Interviewer: The target is a chagasin family peptidase inhibitor I42 from Calidithermus, possibly a single domain of it: MSKVLTDADHDREVELRPGEELELRLKENPTTGYRWSLEAPDPALLQLLEDDFALAPGGAIGAGGERIFRFRAQAPGQLTLRLRHWQAWSGESSVERHFRLHLRVA

The starting design is a 71-residue minibinder: GLSKEEIEELYSYYNQYFYAKSEEEKEAIVEKVKQNEKMAKAFLELVREDAKRYKSFKPIQDEVEARFLAQ

Predicted starting complex, target first:
């Protein structure tokens, strides 16, 4: 079983059971140099399964796409999943957006 | 390696190529990039690395490589 969340779910509280998967789709235009960087979660609680990018449906130029992260909940606990959208070489001042989810695995 | 300014310039070319509206615009961008051997290497490396990371970038890699060879 998996839940699919997007940019609209920022700051949401999400419940998962051990073994349940979470897919996170965030808007990204990686050729701008702006990319989502994930703060690595404790892998004992949440394992990263996939980190990929998909072009928008129809493949329109200028439409960008989605950065896709998939995770599996491993054990009961609580964590805040955090990402930043930035040009990493420019440092913290380039962060234009934060994303977070408040996860409870029960 | 590339300076911060050079990385910004690299991504400027990359973005311009990705969102170019015509084949002529893409060709012009590749011509500019190729005038600087260091920038040309970096541009190709960036496209190749993204194509390894993201399956959807493979056609972009193929297109870019073909344009580099055409000249």
């Amino acid at each position: 079983m998996s839940k699919v969340l997007t940019d609209a779910d920022h700051d949401r509280e999400v419940e998962l059971r051990p073994g349940e998967e979470l897919e996170l789709r965030l808007k990204e235009n990686p050729t701008t140099g702006y990319r989502w960087s994930l703060e690595a979660p404790d892998p004992a609680l949440l394992q990263l399964l996939e980190d990929d990018f998909a072009l928008a449906p129809g493949g329109a130029i200028g439409a960008g796409g989605e950065r896709i992260f998939r995770f599996r909940a491993q054990a009961p606990g609580q964590l805040t999943l955090r990402l930043r959208h930035w040009q990493a070489w420019s440092g913290e001042s380039s962060v234009e957006r934060h994303f977070r989810l408040h996860l409870r695995v029960a | 390696g590339l300076s911060k300014e050079e990385i910004e310039e690299l991504y400027s070319y990359y973005n311009q190529y990705f969102y170019a509206k015509s084949e002529e615009e893409k060709e012009a961008i590749v011509e500019k990039v190729k005038q600087n051997e260091k920038m040309a290497k970096a541009f190709l490396e960036l496209v190749r690395e993204d194509a390894k990371r993201y399956k959807s970038f493979k056609p972009i890699q193929d297109e870019v490589e073909a344009r580099f060879l055409a000249q």

How does it sit?

Designer: Every structure and outcome here is computed by a model, not measured. The binder's first helix lies across the target's T31, T32 and G33, reaching W89 at one end and N29 and G62 at the other. Further along the binder, D50 forms a salt bridge with the target's R35, while Y54, S56 and F57 gather around the target's strand residue F53.

Interviewer: What happens with Y11L, in the first helix?

Designer: It scores below the starting design. The tyrosine covers the target's T31, T32, G33 and W89, and with leucine the model cannot place the binder reliably. A shorter, branched side chain probably cannot span that patch.

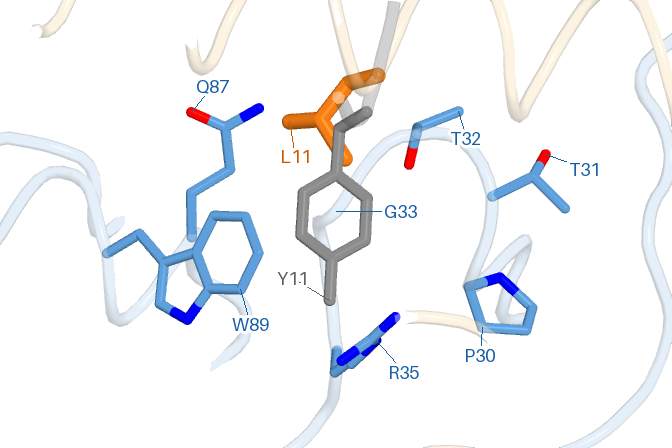
Y11L near the target's T31, T32, G33 and W89, with the old side chain gray, the new one orange and target residues blue. Dashes in these pictures mark polar contacts in a single prediction; the discussion ignores those that don't recur across predictions.

Interviewer: And R53N, in the third helix?

Designer: That comes out about level. The binder's arginine sits near the target's R35, positive beside positive, whereas asparagine just grazes the target's D51 and D52. Removing the like charge brings no evident benefit, so we keep arginine.

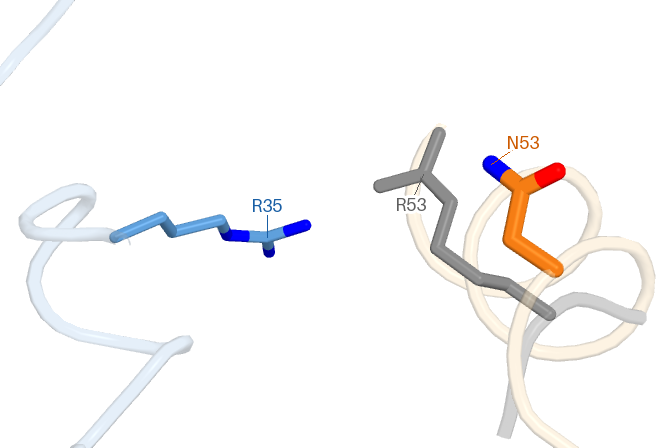
R53N beside the target's R35.

Interviewer: What about Y54K, in the loop that follows?

Designer: This design scores below the start. Tyrosine rests against the target's D52, F53 and R67, and lysine leaves the binding position uncertain. Losing the broad ring may be the cause, as may bringing a positive charge near R67.

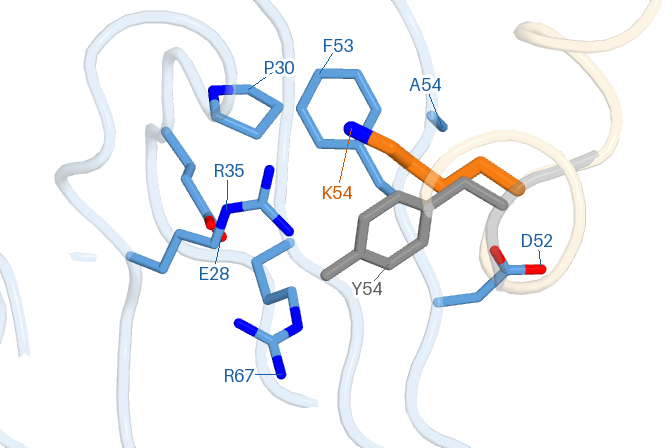
Y54K laid onto the earlier design's pose, with the target's D52, F53 and R67.

Interviewer: Next door, in the fourth helix, is K55H.

Designer: It scores far above the start and becomes the current lead. Lysine hardly reaches the target's D52. Histidine packs against it and hydrogen-bonds to it, with a backbone bond too, so a compact polar ring seems to suit this aspartate better than a flexible chain. Elsewhere, the binder's N15 gains a hydrogen bond to the backbone of the target's G62, and Y19 gives up its bond to the target's N29 while picking up contact with A63.

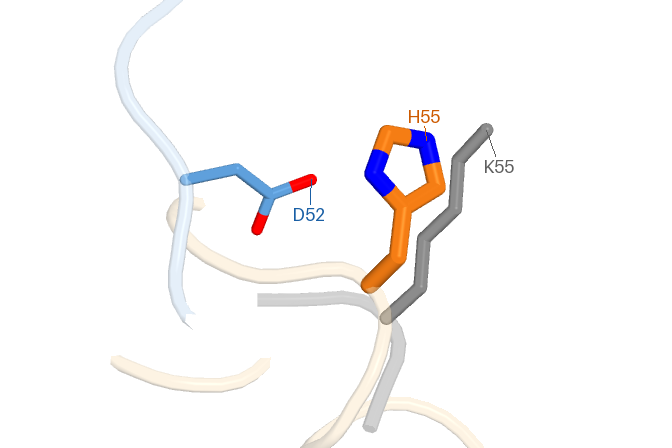
K55H next to the target's D52.

Interviewer: With histidine in place, how does S56A do?

Designer: Much the same as the current lead, so serine stays. Its hydrogen bond to the backbone of the target's F53 is replaced by alanine packing against that residue, apparently an even trade.

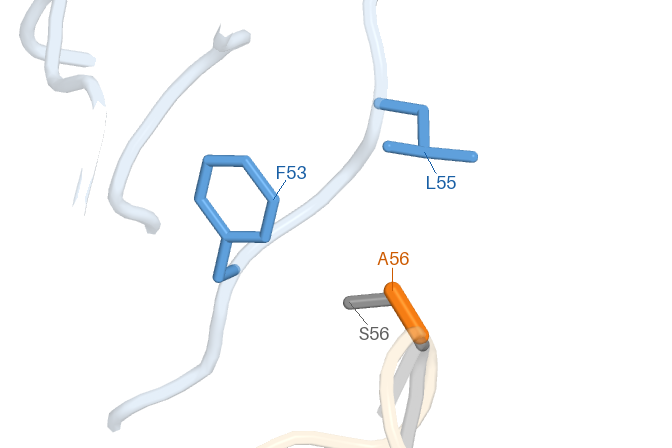
S56A with the target's F53 and L55.

Interviewer: Back in the first helix, what does Y19V do?

Designer: It scores above the current lead and takes its place. Tyrosine touches the target's G62 and A63, valine only G62. The binder's N15 and F18 also lose their hydrogen bonds to the G62 backbone, and F57 loses contact with the target's T31. These are all losses, so the contacts don't explain the gain.

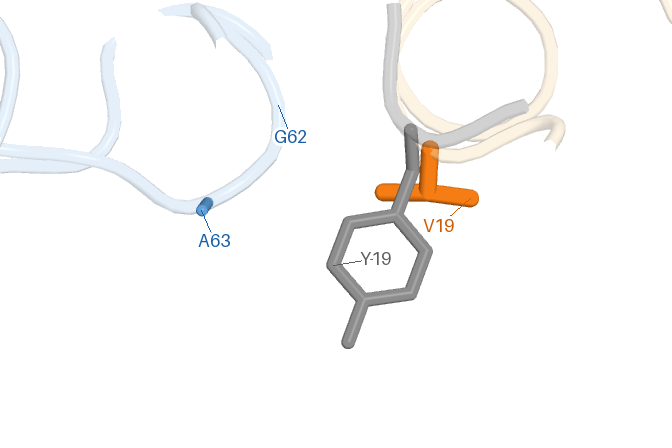
Y19V by the target's G62 and A63.

Interviewer: And its neighbor, with F18M?

Designer: That falls far below the current lead. Methionine meets the target's T31 and I61 just as phenylalanine does. It even restores the backbone bond to G62, and the binder's F57 regains T31. The contacts don't account for the drop, though a rigid, flat ring may fill this space better than a flexible chain.

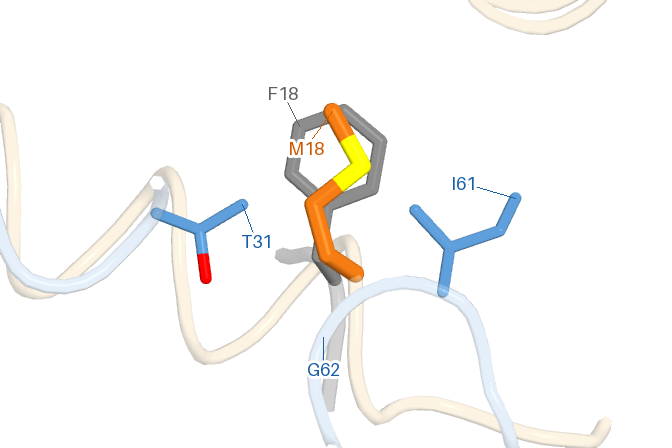
F18M among the target's T31, I61 and G62.

Interviewer: What about leucine there, F18L?

Designer: It also scores far below the current lead, and no dependable arrangement of the complex emerges. Both replacements are hydrophobic, which suggests that the spot against the target's T31 and I61 needs phenylalanine's shape as well as its oiliness.

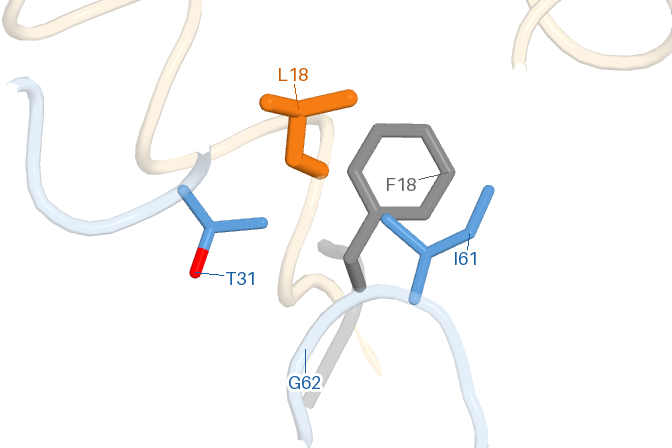
F18L with the target's T31, I61 and G62.

Interviewer: Near the start of that helix, how does I7V fare?

Designer: It roughly ties the current lead, which stands. Valine is a carbon shorter than isoleucine but still rests on the target's W89, so the extra bulk looks dispensable.

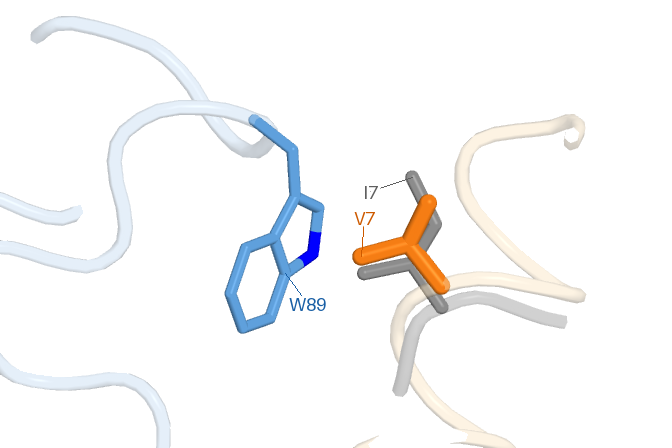
I7V alongside the target's W89.

Interviewer: And F57L, in the fourth helix?

Designer: The score barely moves, and phenylalanine stays. Its ring contacts the target's P30, F53 and I61, and leucine keeps F53 and I61. Meanwhile the binder's K4 reaches the target's W89, and F18 regains its backbone bond to G62. Leucine seems to cover enough of this hydrophobic patch.

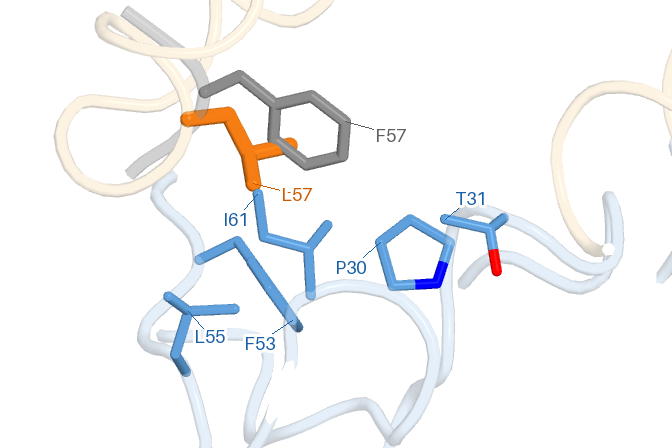
F57L with the target's P30, F53 and I61.

Interviewer: What does F57S do at the same position?

Designer: It scores far below the current lead, and the model no longer settles on how the binder sits. Small, polar serine presumably leaves the target's P30, F53 and I61 uncovered. Taken with leucine, this points to a need for hydrophobic bulk, aromatic or not.

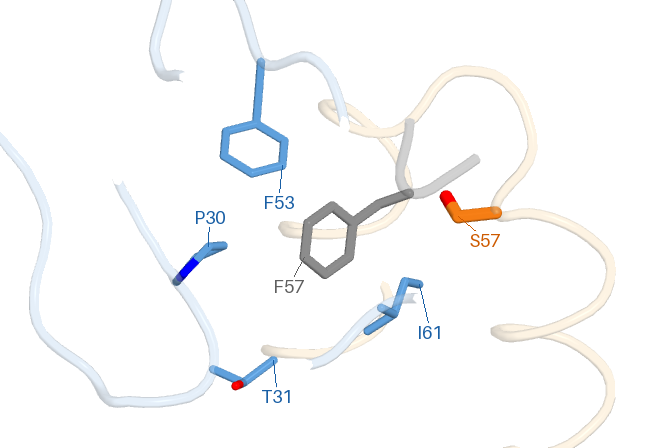
F57S near the target's P30, F53 and I61.

Interviewer: Returning to position 11, what about Y11F?

Designer: That design lands below the current lead. Phenylalanine keeps tyrosine's contacts with the target's T32, G33 and W89, so packing doesn't explain it. The missing hydroxyl seems to matter, although no hydrogen bond to the target is predicted for it.

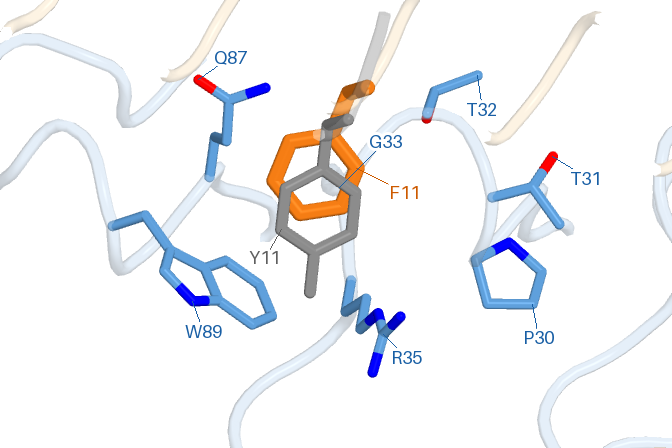
Y11F with the target's T32, G33 and W89.

Interviewer: And E8Q, a helical turn earlier?

Designer: It scores about even with the current lead and isn't kept. Glutamate packs against the target's W89, while glutamine only brushes W89 and Q87, and the binder's K4 comes into contact with W89. The negative charge appears unimportant.

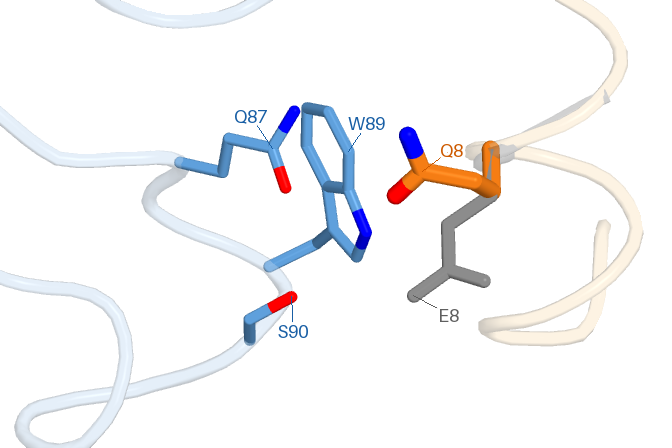
E8Q near the target's Q87, W89 and S90.

Interviewer: How does Y11L go now that the binder carries H55 and V19?

Designer: It scores far below the current lead. Tyrosine's packing on the target's T32, G33 and W89 again gives way to an uncertain placement. The gains elsewhere evidently cannot make up for losing that side chain.

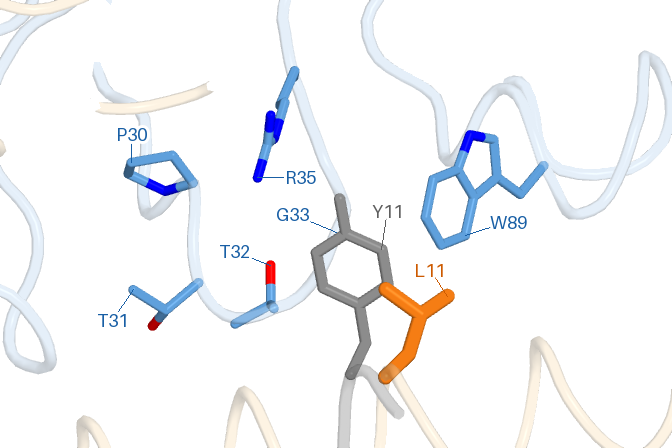
Y11L with the target's T32, G33 and W89.

Interviewer: And S56A on this same background?

Designer: This time it scores above the current lead and is carried forward. Serine's hydrogen bond to the backbone of the target's F53 goes, but alanine now packs against both F53 and L55, and the binder's K4 meets W89. Only Y19V separates this from the earlier attempt, so it may shift the binder enough for the methyl group to fit better. A swap's value can depend on distant residues.

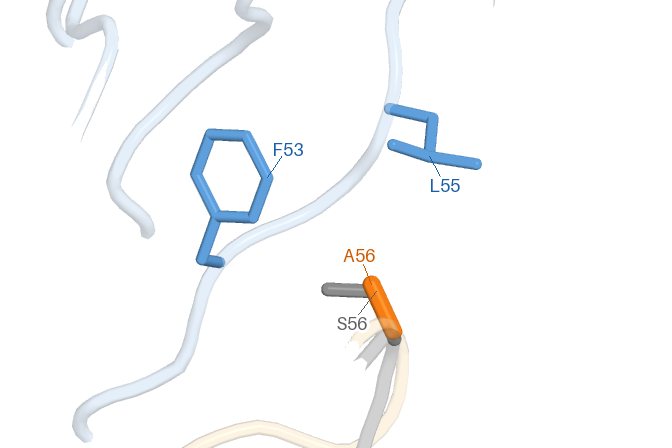
S56A beside the target's F53 and L55.

Interviewer: What about I7M in the first helix?

Designer: It is about on a par with the current lead, so isoleucine remains. Methionine also lies against the target's W89, and the binder's Y11 regains contact with T31. As with valine, the exact hydrophobic shape seems to matter little.

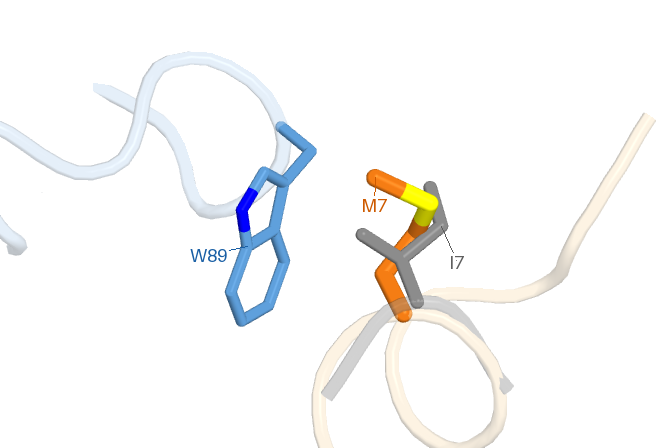
I7M next to the target's W89.

Interviewer: Which design comes out best overall?

Designer: The one combining K55H, Y19V and S56A. It scores far above the start, and its interface is predicted with confidence. Its sequence is: GLSKEEIEELYSYYNQYFVAKSEEEKEAIVEKVKQNEKMAKAFLELVREDAKRYHAFKPIQDEVEARFLAQ

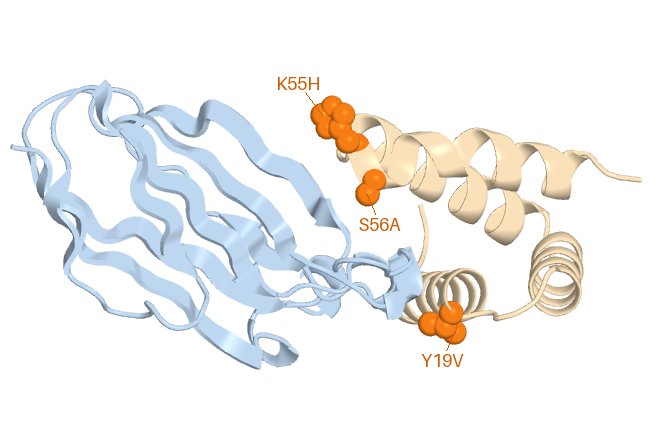
The whole final complex, with the target pale blue, the binder pale orange and the side chains changed by Y19V, K55H and S56A as orange spheres.

Interviewer: So what does this target want from a binder?

Designer: The predictions favor aromatic anchors on the binder: Y11 over the target's T32, G33 and W89, F18 against T31 and I61, and Y54 against D52, F53 and R67. They favor histidine at binder position 55, hydrogen-bonding to the target's D52, and a sizable hydrophobic residue at 57, either phenylalanine or leucine. Valine is preferred to tyrosine at 19, and with it in place, alanine is preferred at 56, against the target's F53 and L55. Binder positions 7, 8 and 53 tolerate the swaps tried. N15's hydrogen bond to the target's T31 and D50's salt bridge to R35 persist but go untested.

The predictions argue against leucine or even phenylalanine at 11, methionine or leucine at 18, lysine at 54 and serine at 57. They also caution against judging by contacts alone, since a design can gain a hydrogen bond and still score far lower.